# Nanobody variants against a Streptomyces DUF6881 protein

The target is a DUF6881 domain-containing protein from Streptomyces: MERAKFVEYWKVDWLHDFQNEPTRFYSEIGHDGYEVRKIQHYRDGRRLKADEFHESAEIGLSEIPVGAIEDVASQPDFAACLINREEFEQAWQSASWSTGVSGSPSKET

Starting nanobody, numbered sequentially along its chain: QLQLVESGGGLVQAGGSMRLSCAASRNIRNLVMGWHRQAPGKQRELVAKILPLARMYADSVKGRFTISRDNTKNTVYLQMNSLKVEDTAVYYCAALEDGGLSEYWGQGTQVTVSS

The two are predicted to dock like this:
């Protein structure tokens, strides 16, 4: 049961008129249902990314299991679909870390 | 058409922790919700925001505060750790619907951090 799930990659478009909120999310969802990596696209062309060690005030990983993609896709302002690893990795490579990275582990030692 | 009721505020010593709750009168799964605060003599400011797929924080609270939601209880939470006197304010829950055309606010809950 617990090993029956593969890693999932989500692409979610969020339709809204806010100028400074993300319009597209990419998520890598681990076997336990938590996000492992995330990408956010913005109306101004920014593409931000995050992982366990690189979160910021602008982008962070879900603190709970993300649930089923069908629950997102059923909402009127969202378009959601599964994508393959190749599409996710392309989006990841084109994204940047946020300049305001916080909570990073200390590397003093 | 959407009612928000904050709770959990009060008096706490600096360095302490407190959890605020915002109960909504209906399903919050796809709303943009957040916490704002207003200190005496200051403008209301965003503290934390939760989107269906994202969470965001003001720089002044990052690493200390955590926003979360429980869709089964229609409730949003703000866990506040390592509180500072500067965090003293009335905290308001807010929700946006219809792409921002509908905006809802709670009545607020006072948080007072004593030195």

All structures and binding effects described here are computed, and none has been measured.

## Leu96→Ile + Gly99→Leu

The starting nanobody has no reliable pose, so no contacts can be assigned to Leu96 or Gly99. What comes of making these CDR3 residues isoleucine and leucine?

The calculation disfavors the pair, and the starting design remains the incumbent. This variant cannot be placed reliably either, so contacts offer no explanation.

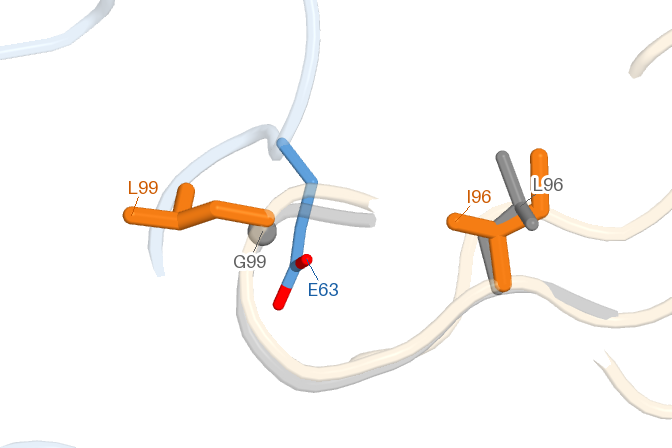
Leu96→Ile + Gly99→Leu near target Glu63, with the old binder laid onto the new pose, old side chains gray, new ones orange and target residues blue. The close-ups each come from a single predicted structure, whose polar contacts are dashed; the text follows the consensus of the predictions, so the two can differ.

## Met56→Gly + Gly100→Leu

Met56 in CDR2 and Gly100 in CDR3 likewise have no known partners. What if the first loses its side chain while the second gains one?

This variant is favored and becomes the incumbent. A credible pose appears, in which Gly56 grazes target Ser56 and Ala57 while Leu100 makes no lasting contact. Removing methionine may let CDR2 approach the target, but the effects of the two replacements cannot be separated.

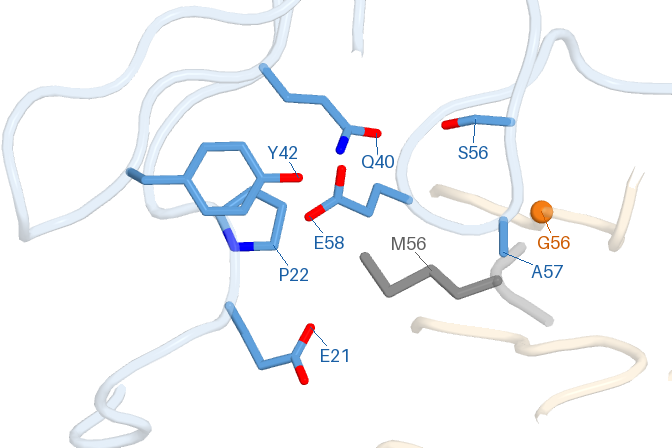
Met56→Gly, with target residues including Gln40, Tyr42, Ser56 and Ala57.

## Ala54→Trp + Leu96→Phe

Ala54 in CDR2 lightly touches target Phe25, Lys38 and Gln40, and Leu96 in CDR3 rests against target Phe18. How do aromatic rings fare at both positions?

They are strongly disfavored, and the incumbent stays. The variant has no dependable pose. Crowding is a plausible cause, though either ring or both could be responsible.

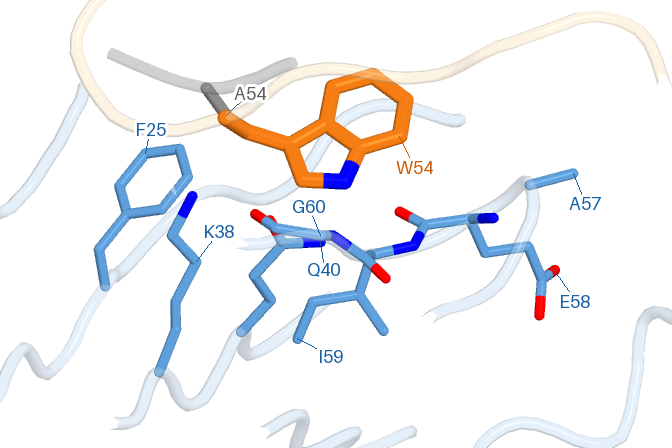
Ala54→Trp, with target residues including Phe25, Lys38 and Gln40.

## Asp98→Glu

Asp98 in CDR3 lies against target His16, Asp17 and Phe18, hydrogen-bonding to the Asp17 backbone despite their like charges. Does a longer acid change anything?

The calculation rates the two about equally, so Asp98 is kept. Glutamate preserves the packing, the hydrogen bond and the closeness of the negative charges, suggesting that this loop accommodates either length.

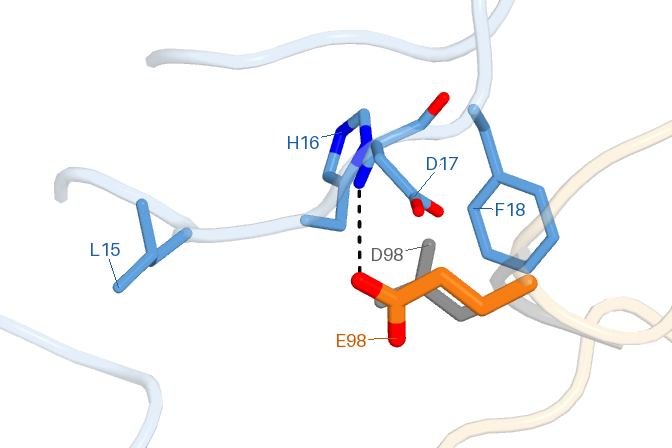
Asp98→Glu beside target Leu15, His16, Asp17 and Phe18.

## Leu53→Ala + Ala58→Tyr

In CDR2, Leu53 nestles among target Val12, Phe25, Val72 and Phe78, with its backbone hydrogen-bonded to target Lys38. Binder Ala58 only brushes target Ala57. What follows from shrinking the first and enlarging the second?

The calculation heavily disfavors the combination, which is dropped. No convincing pose remains. Alanine probably leaves the hydrophobic patch unfilled, although the tyrosine may also interfere.

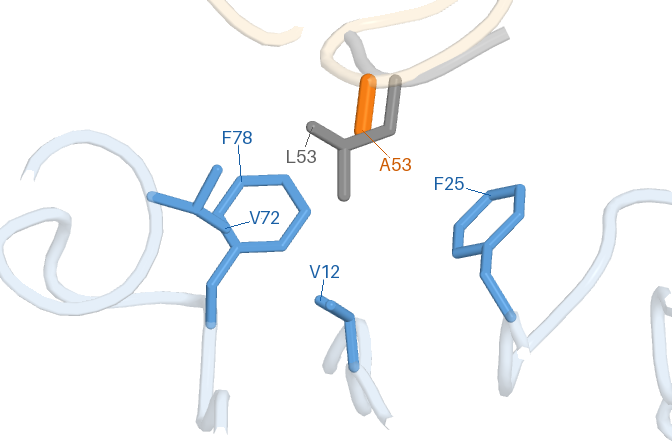
Leu53→Ala with target Val12, Phe25, Val72 and Phe78, the variant laid onto the earlier design's pose.

## Ala54→Ser

The methyl group of CDR2's Ala54 sits at the edge of contact with target Phe25, Lys38 and Gln40. What does adding a hydroxyl do?

Serine is favored and joins the incumbent. It hydrogen-bonds to target Gln40. The likely benefit is that a marginal contact becomes a specific polar one with very little added bulk.

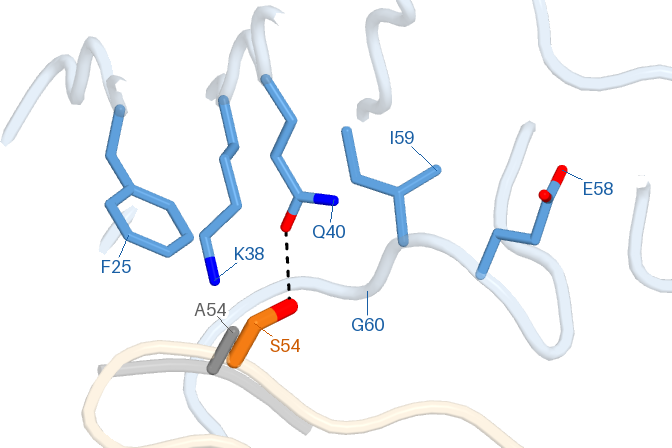
Ala54→Ser, with target residues including Phe25, Lys38 and Gln40.

## Arg55→Thr

Arg55 in CDR2 shares a backbone hydrogen bond with target Gly60 and lies against target Glu63, forming a salt bridge. How does threonine compare?

It is disfavored, and the incumbent is unchanged. The backbone bond survives, but the contacts with Glu63 go, as does a hydrogen bond from binder Tyr57 to that same glutamate. A short, beta-branched side chain seems to give up these interactions without supplying a substitute.

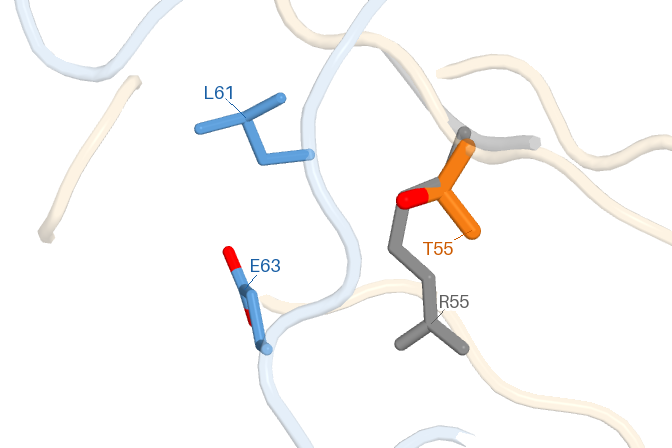
Arg55→Thr near target Leu61 and Glu63.

## Glu97→Asp

Glu97 in CDR3 just reaches target Phe18. What happens when it is shortened but keeps its charge?

The calculation shows no real preference, and Glu97 stays. Aspartate makes the same glancing contact, so the length of the acid appears to matter little.

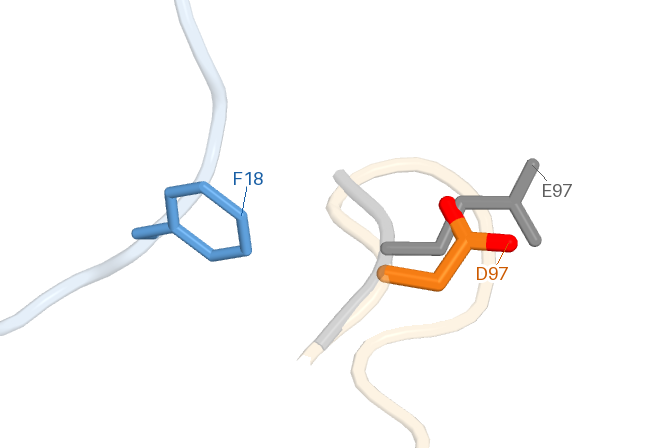
Glu97→Asp next to target Phe18.

## Glu103→Thr

Glu103 in CDR3 has no consistent partner on the target. Does a neutral threonine make a difference?

The result is essentially level, and the incumbent keeps Glu103. Threonine finds no regular partner either, which probably explains why removing this charge has so little effect.

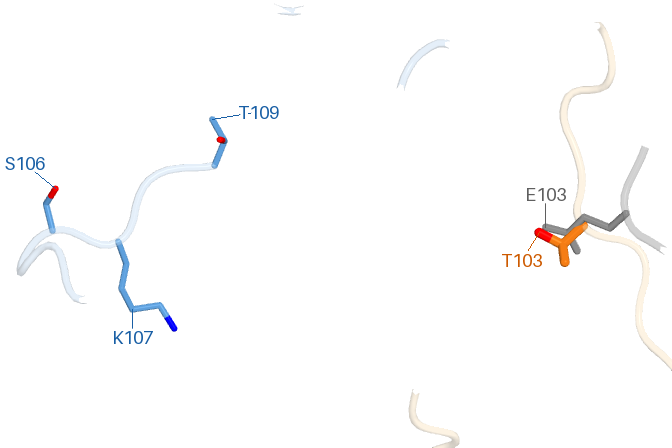
Glu103→Thr with target Ser106, Lys107 and Thr109.

## Asp98→Tyr

Binder Asp98 hydrogen-bonds to the target's His16–Asp17–Phe18 loop and rests against it, close to a like charge. How is an uncharged aromatic residue received?

Tyrosine is strongly disfavored and is not kept. The nanobody can no longer be placed with confidence. The ring may be too large for a spot that accepts either acid, outweighing any relief of repulsion.

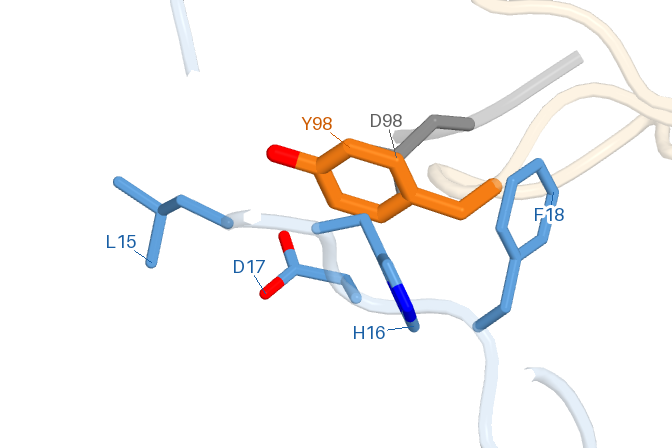
Asp98→Tyr with target Leu15, His16, Asp17 and Phe18, the variant laid onto the earlier design's pose.

## Asp98→Gly

What if binder Asp98, with its contacts to target His16, Asp17 and Phe18, loses its side chain altogether?

The calculation disfavors glycine, so aspartate remains. Only a faint touch on Phe18 is left, and the hydrogen bond to the Asp17 backbone disappears. The acid's packing and bonding appear to be worth more than the nearby like charge costs, and glycine may also loosen CDR3.

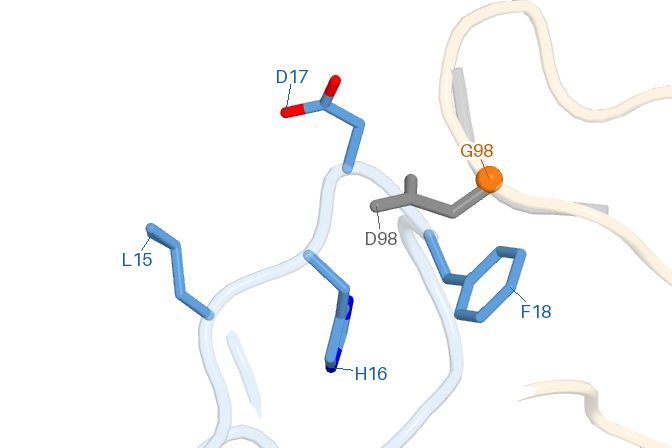
Asp98→Gly beside target Leu15, His16, Asp17 and Phe18.

## Val32→Lys

Val32 in CDR1 sits against target Phe18 and Glu21. What is the effect of putting lysine beside that ring and that acid?

This variant is disfavored by a wide margin and set aside. It yields no trustworthy pose. Although lysine could in principle pair with Glu21, its long, charged side chain probably fits poorly where compact valine meets Phe18.

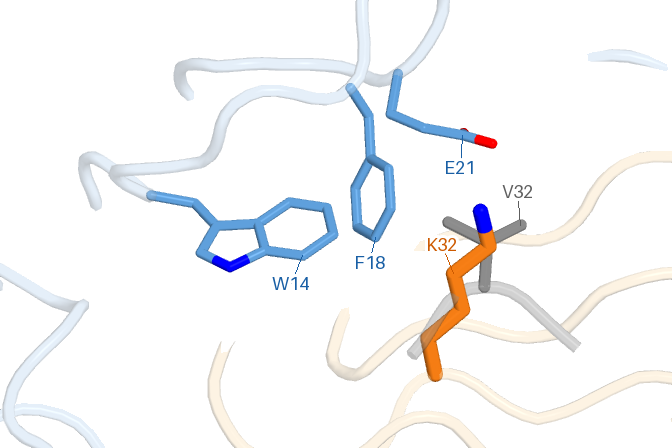
Val32→Lys with target Trp14, Phe18 and Glu21.

## Arg55→Leu

Binder Arg55 still has its salt bridge to target Glu63 and its backbone bond to target Gly60. How does a nonpolar leucine fare here?

The calculation favors leucine, and this variant takes over as incumbent. The salt bridge is gone, but Leu55 keeps the backbone bond and now packs against Gly60, while binder Tyr57 still bonds to Glu63. Glycine leaves the target's backbone exposed, and covering it may more than repay the lost charge pair. Threonine offers no such packing.

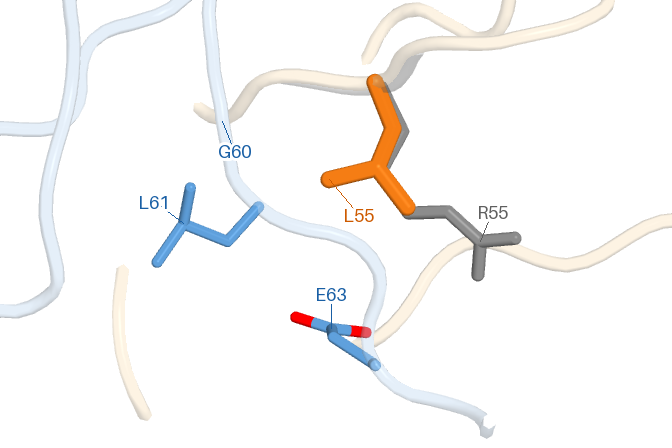
Arg55→Leu near target Gly60, Leu61 and Glu63.

## Gly34→Arg + Leu53→Val

Gly34 in CDR1 makes no sustained target contact. Leu53 in CDR2 covers target Val12, Phe25, Val72 and Phe78 and bonds through its backbone to target Lys38. What do arginine and valine do in their places?

Together they are strongly disfavored, and neither is carried forward. Arg34 finds no stable partner, and Val53 retains only Phe25 and Phe78, without the Lys38 bond. The pose shifts: binder Leu46 meets target Ala57, binder Lys62 forms a salt bridge with target Glu63, and binder Leu55 stops packing against target Gly60. A poorly filled hydrophobic patch would fit both variants that shorten Leu53, but each includes a second replacement that could share the blame.

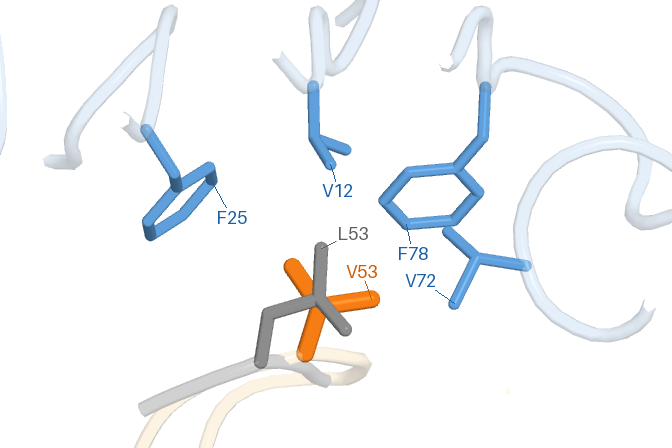
Leu53→Val among target Val12, Phe25, Val72 and Phe78.

## Pro52→Ile

Pro52 in CDR2 presses against target Trp14 and Phe78. What happens with isoleucine, another nonpolar residue?

It is heavily disfavored, leaving proline in place. No reliable pose emerges. Proline's compact ring may both fit the aromatic surface and shape the backbone that presents binder Leu53, roles that hydrophobicity alone would not fill.

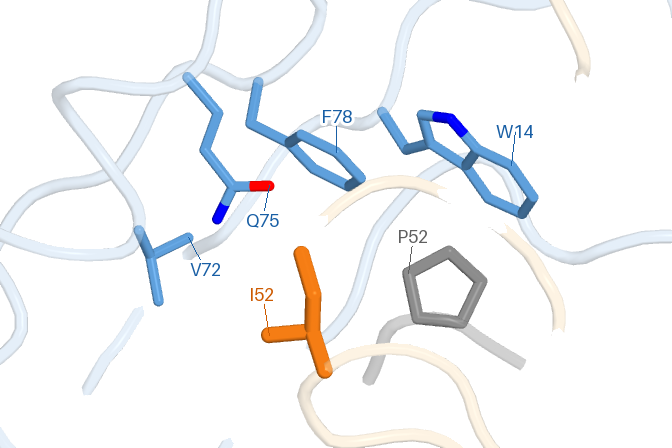
Pro52→Ile with target Trp14, Val72, Gln75 and Phe78.

## Val32→Ala

Binder Val32 contacts both Phe18 and Glu21 of the target. What comes of trimming it to alanine?

The calculation strongly disfavors the smaller residue, and valine is retained. Ala32 still meets Glu21 but no longer reaches Phe18. Taken with the lysine result, this suggests that the position needs a compact nonpolar group large enough to touch the ring.

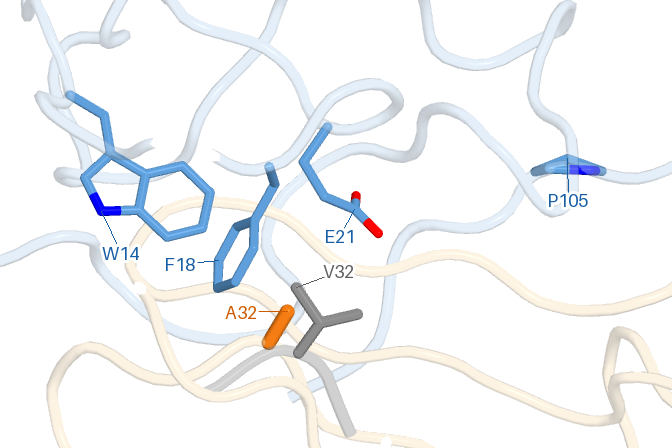
Val32→Ala with target Trp14, Phe18, Glu21 and Pro105.

## Ser102→Arg

Ser102 in CDR3 has no persistent contact with the target. Does a large, positive side chain matter there?

Arginine is sharply disfavored, and the incumbent stands. Arg102 has no persistent contact either, so the interface contacts do not explain the drop.

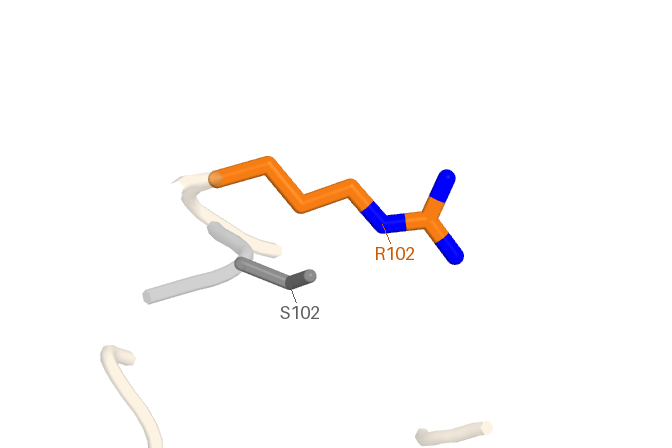
Ser102→Arg, with no target residue close enough to be drawn.

## Glu97→Arg

Glu97 in CDR3 only skims target Phe18. What does reversing its charge with arginine do?

The reversal is greatly disfavored and is not adopted. Arg97 also skims Phe18, but neighboring binder Asp98 loses its packing against target Asp17. Since aspartate is tolerated at position 97, arginine's charge or bulk may disturb how CDR3 presents that neighbor.

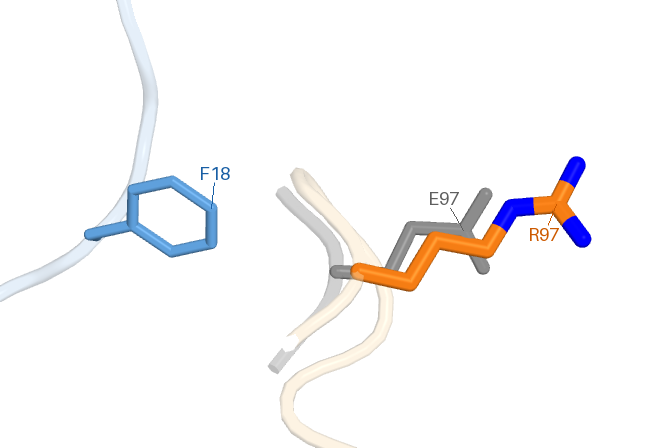
Glu97→Arg next to target Phe18.

## Leu55→Trp

Leu55 in CDR2 lies against target Gly60 and shares a backbone hydrogen bond with it. How does the broader surface of tryptophan compare?

The calculation strongly disfavors it, so leucine stays. Trp55 keeps the backbone bond but rests on target Ser62 instead of Gly60, and binder Tyr57 loses its hydrogen bond to target Glu63. Threonine costs that same bond, suggesting that position 55 must fit without disturbing Tyr57.

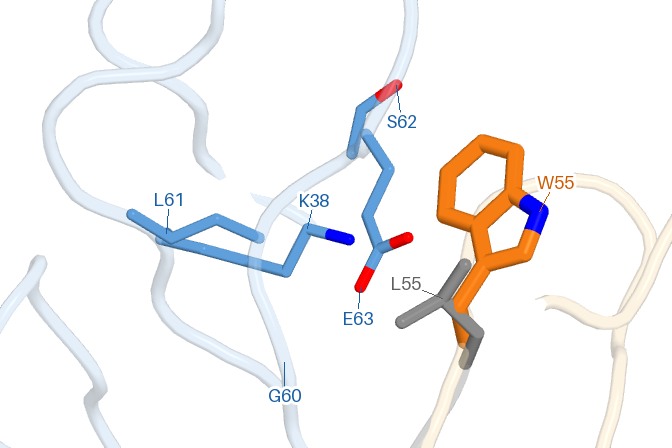
Leu55→Trp with target Lys38, Gly60, Leu61, Ser62 and Glu63.

## The resulting design

The best design overall carries Ala54→Ser + Arg55→Leu + Met56→Gly + Gly100→Leu. The calculation favors it far above the start and predicts its interface with confidence.

Its sequence is: QLQLVESGGGLVQAGGSMRLSCAASRNIRNLVMGWHRQAPGKQRELVAKILPLSLGYADSVKGRFTISRDNTKNTVYLQMNSLKVEDTAVYYCAALEDGLLSEYWGQGTQVTVSS

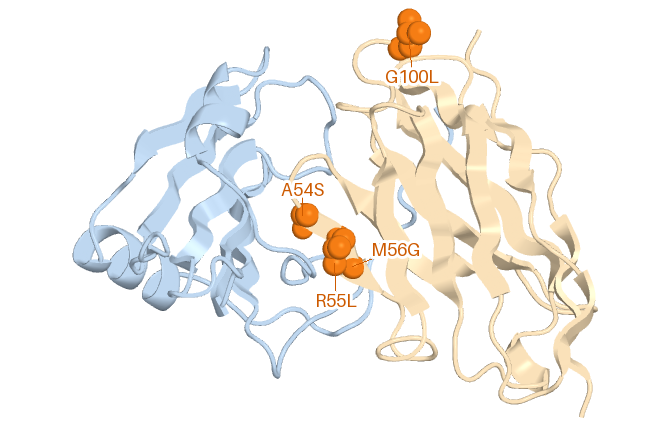
The whole final complex, with the target pale blue, the binder pale orange and side chains that differ from the start as orange spheres.

## What this target wants from a binder

The predictions favor a closely fitted CDR2 with a nonpolar center. Binder Leu51 meets target Trp14 and Pro22, a rigid proline at 52 meets Trp14 and Phe78, and leucine at 53 spans the target's Val12, Phe25, Val72 and Phe78. Position 54 suits a small polar serine, which in the final model hydrogen-bonds to target Lys38 and Gln40. Position 55 suits leucine, packed against target Gly60. Binder Tyr57 bonds to target Glu63 and pairs its backbone with target Ser56 and Ala57. Binder Gly56 and Leu100 are supported only as a pair.

Around target Phe18, the model places the binder's aliphatic Val32 and Leu96, and it favors an acid at 98 that can bond to the loop's backbone. Polar contacts from binder Arg29, Lys49 and Lys62 to target Gln75, Glu21 and Glu55, respectively, complete the predicted interface, though no variant tests them.

The predictions argue against alanine or lysine at binder position 32, isoleucine at 52, threonine or tryptophan at 55, glycine or tyrosine at 98, and arginine at 97 or 102. Shortening Leu53 and adding aromatic bulk at 54 and 96 also look risky, on the evidence of paired replacements alone. Overall, they favor side chains sized to preserve packing and hydrogen bonds over extra bulk or simple charge matching.